# Reshaping a nanobody against a Sanguibacter tautomerase

The target was a tautomerase enzyme from Sanguibacter: MGQLIVHGRRSQWLDQRTELSDVLHEALVDAWQYPVEKRFQRFVWLDDDDLVAPQRGPRYLVVQVVAFAGRSQPARRELIRQLYVRVCGRFDLPLDDLEIVIIESPRDSWGIRGVSGDELTLGYTVDL

The starting nanobody, numbered sequentially along its chain, was: QVQLQESGGGLVQAGGSLRLSCAASGFTFDDLYDGWYRQAPGKEREFVAWISINGKTDYADSVKGRFTISRDNAKNTVYLQMNSLKPEDTAVYYCARIEFTRRGGRQYWGQGTQVTVSS

The predicted pose of the binder on its target:
Amino acid sequence: MGQLIVHGRRSQWLDQRTELSDVLHEALVDAWQYPVEKRFQRFVWLDDDDLVAPQRGPRYLVVQVVAFAGRSQPARRELIRQLYVRVCGRFDLPLDDLEIVIIESPRDSWGIRGVSGDELTLGYTVDL
Amino acid sequence: QVQLQESGGGLVQAGGSLRLSCAASGFTFDDLYDGWYRQAPGKEREFVAWISINGKTDYADSVKGRFTISRDNAKNTVYLQMNSLKPEDTAVYYCARIEFTRRGGRQYWGQGTQVTVSS
């Protein structure tokens, strides 16, 4: 399971949300061999005064990746690198204006499709 | 410090081909991505292609099947082979490098080379 939560300024990103959604999903699919049809994203656009980051630029983004635990450190590093390359490259975003957190939770701590995550048979690998 | 120098731009007729080169000078340490971006007059800079140190690539949808990015690690040079060129490919083409170092990421840009595709 991979759910993305994206925080940024509404004034900077509202008109680019669709392209950003595609770029983020491409990174996840490529880095983790993630199923292309499983796109789960939430965009939390903030008013300018509600995002405090004075040492970052106006287009500062925080991307939280909430996922099943079990991916290796190299796999997690690859996703982080893909996000930097794809997002910063496509949007001309300084590297310091993108921060990424991978938040892992054990499969048995998820409720998905009406069952506990440990009760599911997955159509993709987690332990990369 | 890394310096990037593009070459190979010019005027070409629609349907033609060009090969851009980006020579990097300076020391290469860790993992890196090299890429090509372009900017047409009055438009924002857009992604064209990138290649990782291990040879993994990606392309913008508008150039897939027509453009090929490659790297010669011995020459520290990245190439963009552009085939089946269209007038909408007219732009200044920039190469860029992102290095992933223990001190943080570093991003470098070339000065650009003009590509003009006439109909």

All structures and binding changes described here were predicted by computation rather than measured.

## The binding loops and the target's helical face

The first step combined Tyr59→Phe, Phe100→Val and Arg106→Lys in the binder, and predicted affinity declined from the starting design. Phe100 had rested against target Arg81, Arg106 had grazed target Leu95, and Tyr59 had made no lasting contact. The variant could not be placed reliably on the target and was dropped. Losing the ring at position 100 was a plausible cause, though not an isolated one.

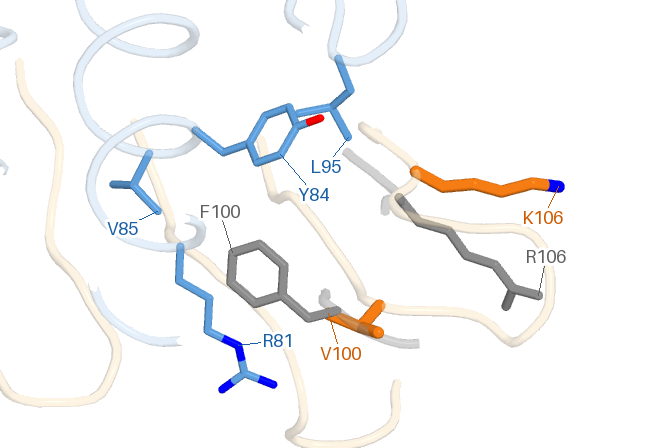
Phe100→Val and Arg106→Lys are shown near target Arg81, Tyr84, Val85 and Leu95, with old side chains in gray, new ones in orange and target residues in blue. Here and below, any dashes link polar atoms that lie close in one sampled model; the text counts only contacts that most of the models share.

The variant with Asp58→Asn, Gly105→Leu and Arg106→Gly was predicted to be a far worse binder than the start. Asp58 in CDR2 had formed a salt bridge with target Arg86, while the other two residues had only brushed target Leu95. No dependable pose emerged. A neutral amide cannot replace an ion pair, but the two CDR3 substitutions could also have altered that loop's shape.

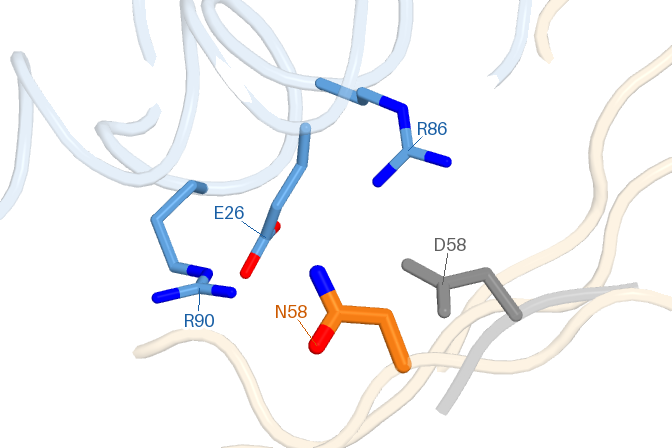
Asp58→Asn is shown with target Glu26, Arg86 and Arg90.

The Tyr33→Gln substitution, again made on the starting design, greatly reduced predicted affinity. The CDR1 tyrosine had packed against target Val85, and with glutamine the binding mode became uncertain. A flexible polar side chain was probably a poor substitute for a broad ring over this hydrophobic spot.

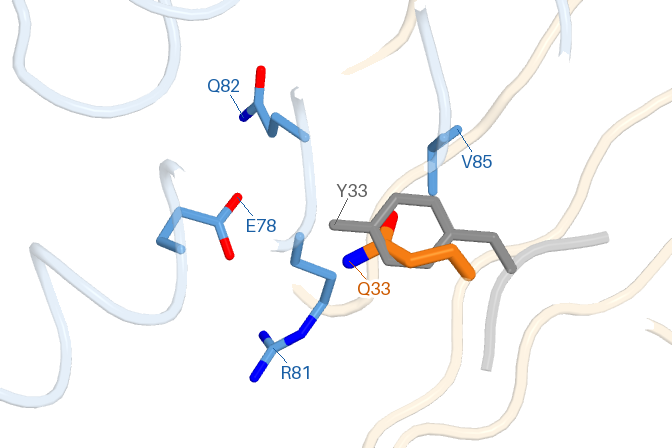
Tyr33→Gln is shown with target Glu78, Arg81, Gln82 and Val85.

With Asp31→Gly, computed affinity showed no real departure from the start. Asp31 had packed against target Arg81 and paired with its charge, whereas glycine hardly reached it. Other contacts rearranged, including a new one between binder Phe100 and target Tyr84. The salt bridge seemed dispensable, but without a gain the substitution was not kept.

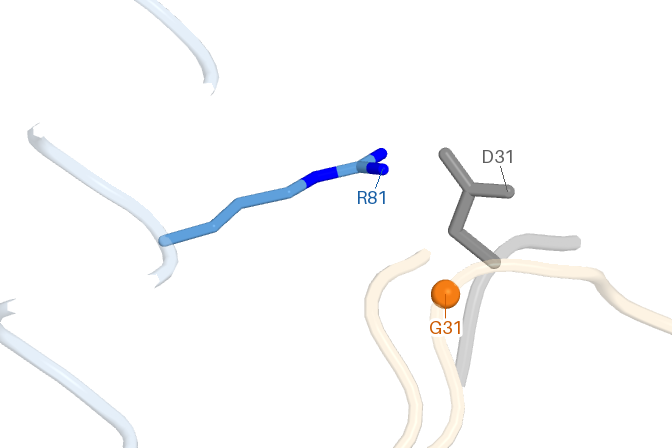
Asp31→Gly is shown with target Arg81.

The variant combining Asp31→Ser, Phe100→Val and Arg106→Glu was modelled as a far worse binder than the start. It replaced both residues that had leaned on target Arg81, and no convincing placement was found. Since position 31 had tolerated glycine, suspicion fell more on the CDR3 substitutions.

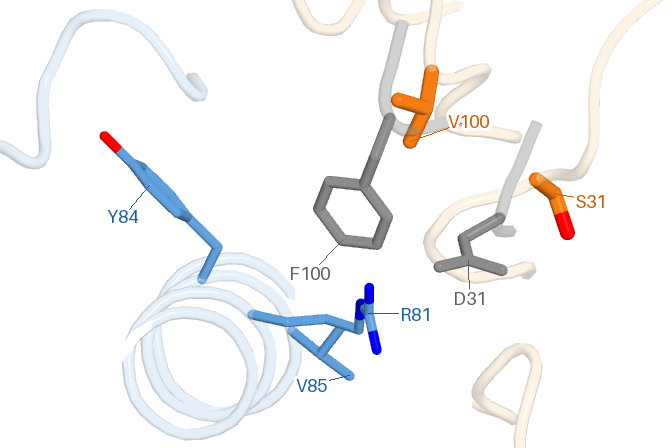
Phe100→Val and Asp31→Ser are shown with target Arg81, Tyr84 and Val85.

## CDR2 near target Val85 and Asp30

The Ser52→Leu substitution enhanced predicted affinity over the start. Serine had made no consistent contact, but leucine reached target Val85, probably helping to shield that nonpolar side chain from water. The pose also shifted: binder Tyr37 gained a hydrogen bond to the backbone of target Gly89 and packed against target Asp92, while binder Trp50 lost contact with target Gln82 and Val85. This variant became the best design so far.

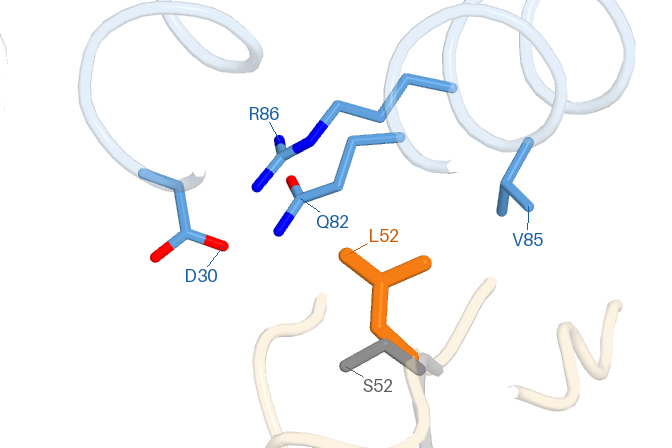
Ser52→Leu is shown with target Asp30, Gln82, Val85 and Arg86, with the old binder laid onto the new pose.

With Lys56→Tyr, predicted affinity declined from the Leu52 design. Both side chains packed against target Asp30, but only lysine formed a salt bridge with it. The lost charge pairing apparently outweighed packing gained elsewhere, and Lys56 stayed.

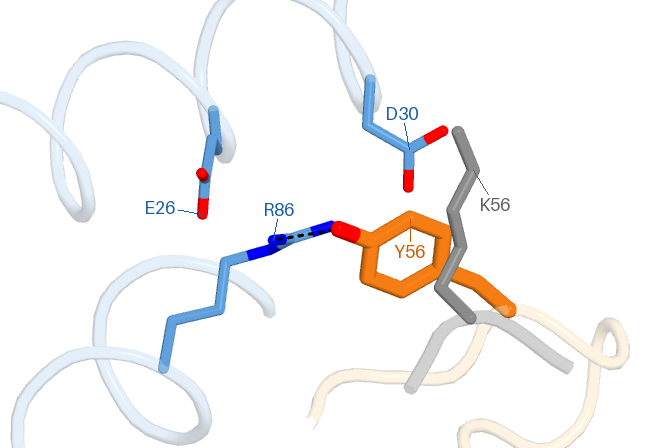
Lys56→Tyr is shown with target Glu26, Asp30 and Arg86.

## CDR3 between the helix and target Leu95

The Ile98→Ala variant was predicted to bind far more weakly than the best design so far. Isoleucine had packed against target Leu95, which alanine scarcely reached. Binder Phe100 also lost its contacts with target Tyr84 and Val85, suggesting that bulk at position 98 supported the neighbouring ring. Other binder residues moved onto Leu95 without making up the loss, and alanine was rejected.

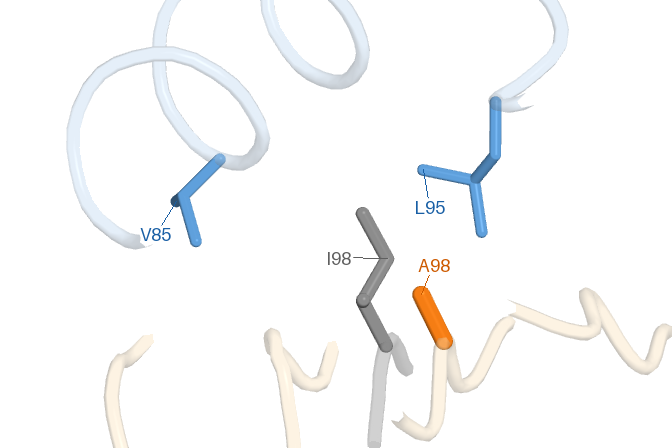
Ile98→Ala is shown with target Val85 and Leu95.

The Arg106→Glu substitution was about neutral for predicted affinity and was not carried forward. Either residue merely skimmed target Leu95. Tolerance of a charge reversal suggested that this position mattered little, and pointed toward Phe100→Val in the two earlier combinations containing it, although those lacked Leu52.

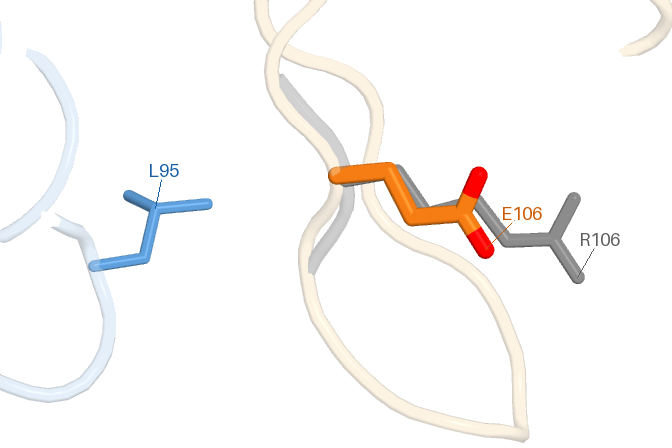
Arg106→Glu is shown with target Leu95.

With Phe100→Tyr, computed affinity fell steeply from the best design so far. Phenylalanine had nestled against target Arg81, Tyr84 and Val85, while tyrosine kept only a glancing contact with Arg81. The site may have lacked room or a hydrogen-bond partner for the added hydroxyl. Phe100 was retained.

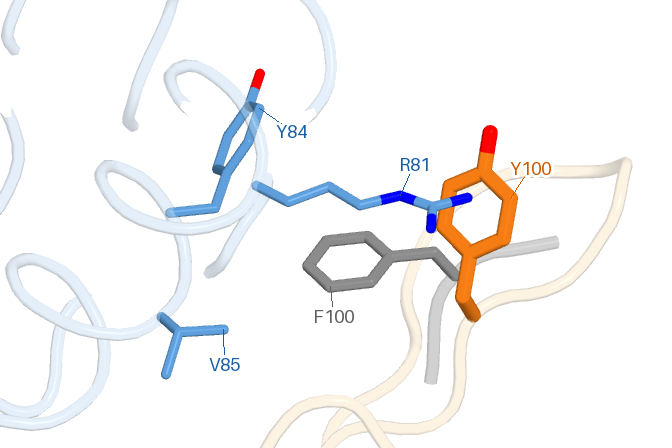
Phe100→Tyr is shown with target Arg81, Tyr84 and Val85.

The Gln107→Arg variant was predicted to be a better binder than the best design so far. Glutamine had only brushed target Leu93 and Leu95. Arginine hydrogen-bonded to the backbones of target Cys88 and Leu93, packed against Cys88 and formed a salt bridge with target Asp92. Its long reach and positively charged tip likely suited the carbonyls and acidic side chain where the helix gave way to a loop. Arg107 was carried forward with Leu52.

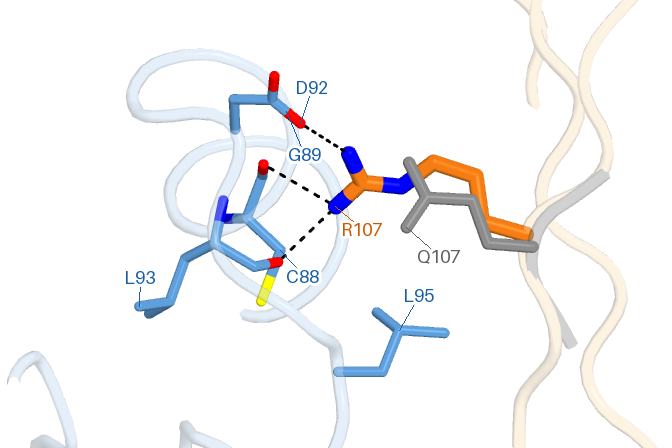
Gln107→Arg is shown with target Cys88, Gly89, Asp92, Leu93 and Leu95.

## The CDR2 and CDR3 flanks

The Leu52→Ser reversion reduced predicted affinity relative to that double variant. The contact from position 52 to target Val85 vanished, as did a hydrogen bond from binder Asn54 to target Asp30. A regained salt bridge between binder Asp58 and target Arg86 apparently did not compensate, so leucine stayed.

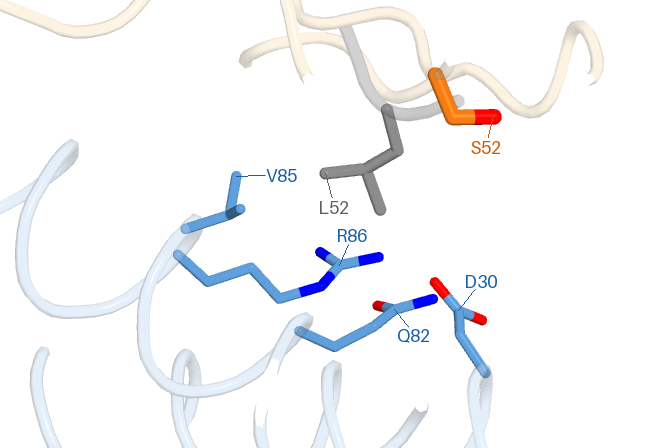
Leu52→Ser is shown with target Asp30, Gln82, Val85 and Arg86.

With Arg107→Ala, modelled affinity declined from the best design so far. The backbone hydrogen bonds and the salt bridge to target Asp92 gave way to a faint contact with target Leu95. This step supported the idea that arginine's polar tip was useful, and Arg107 remained.

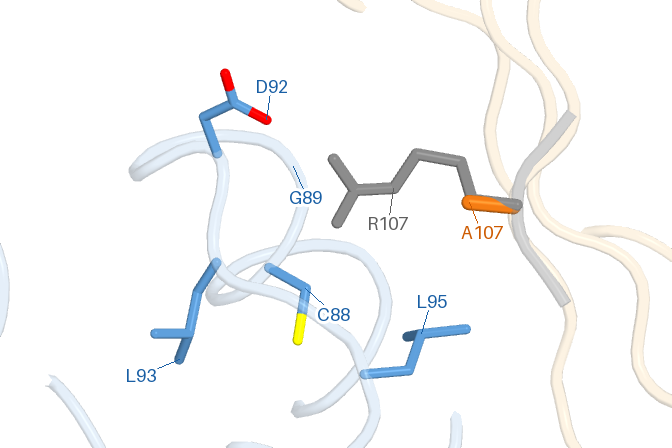
Arg107→Ala is shown with target Cys88, Gly89, Asp92, Leu93 and Leu95.

The Gly104→Arg variant was predicted to bind about as well as the best design so far. Glycine had no stable partner, whereas arginine formed a salt bridge with target Asp96. Such a pair may barely repay the cost of shedding water and ordering a long side chain. The substitution was left out.

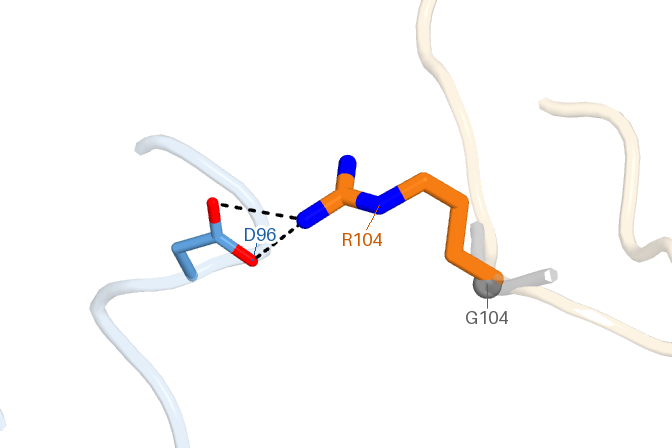
Gly104→Arg is shown with target Asp96.

## CDR1 and the base of CDR3

Together, Phe29→Ser, Leu32→Ile and Ile98→Thr enhanced predicted affinity over the best design so far, and all were kept. Positions 29 and 32 had no persistent target contact before or after. Threonine gave up isoleucine's contact with target Val85 but, unlike alanine, still packed against target Leu95, perhaps because it retained a branched shape. Binder Tyr33 gained a hydrogen bond to the backbone of Val85, while binder Arg107 lost its bond to target Leu93. These mixed changes did not clearly explain the gain, and no single substitution could be credited.

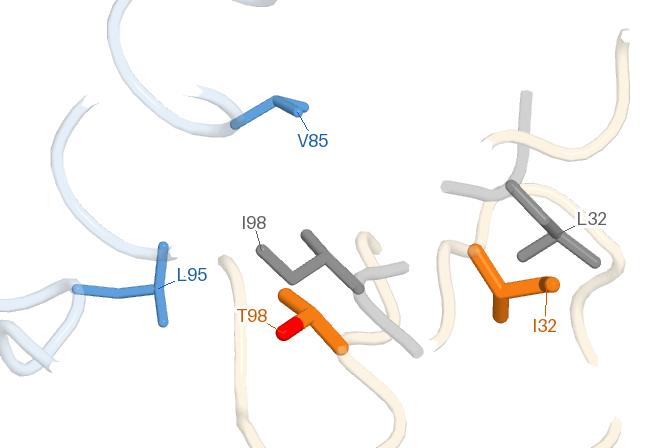
Ile98→Thr and Leu32→Ile are shown with target Val85 and Leu95.

## The whole interface

The best design overall carried Phe29→Ser, Leu32→Ile, Ser52→Leu, Ile98→Thr and Gln107→Arg. Its interface was modelled with confidence, and it was predicted to bind far better than the start.

Its sequence was: QVQLQESGGGLVQAGGSLRLSCAASGFTSDDIYDGWYRQAPGKEREFVAWILINGKTDYADSVKGRFTISRDNAKNTVYLQMNSLKPEDTAVYYCARTEFTRRGGRRYWGQGTQVTVSS

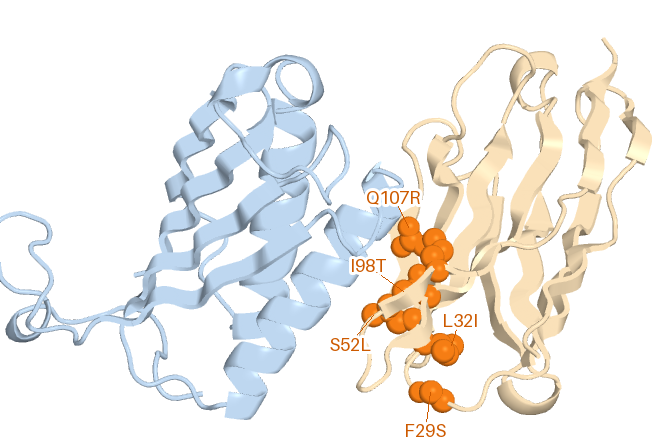
The final complex is shown with the target in pale blue, the binder in pale orange and the side chains that differ from the start as orange spheres.

The predictions favored hydrophobic cover around target Val85, supplied by binder Tyr33, Leu52 and Phe100, with Phe100 also lying against target Arg81. At binder position 98, they favored a side chain large enough to reach target Leu95, such as isoleucine or threonine. At position 107, they favored arginine, which donated a hydrogen bond to the target backbone at Cys88. Binder Trp50 and the framework residues Tyr37, Arg45, Phe47 and Trp109 completed the interface but were never varied.

Charge pairs were less dependable guides. Binder Lys56 was preferred to tyrosine, yet ended up near the like charge of target Arg86. Removing the salt bridge at binder position 31 or adding one at 104 made little predicted difference. The clearest things to avoid were glutamine at 33, serine at 52, alanine at 98 or 107, and even a change as small as an added hydroxyl on Phe100.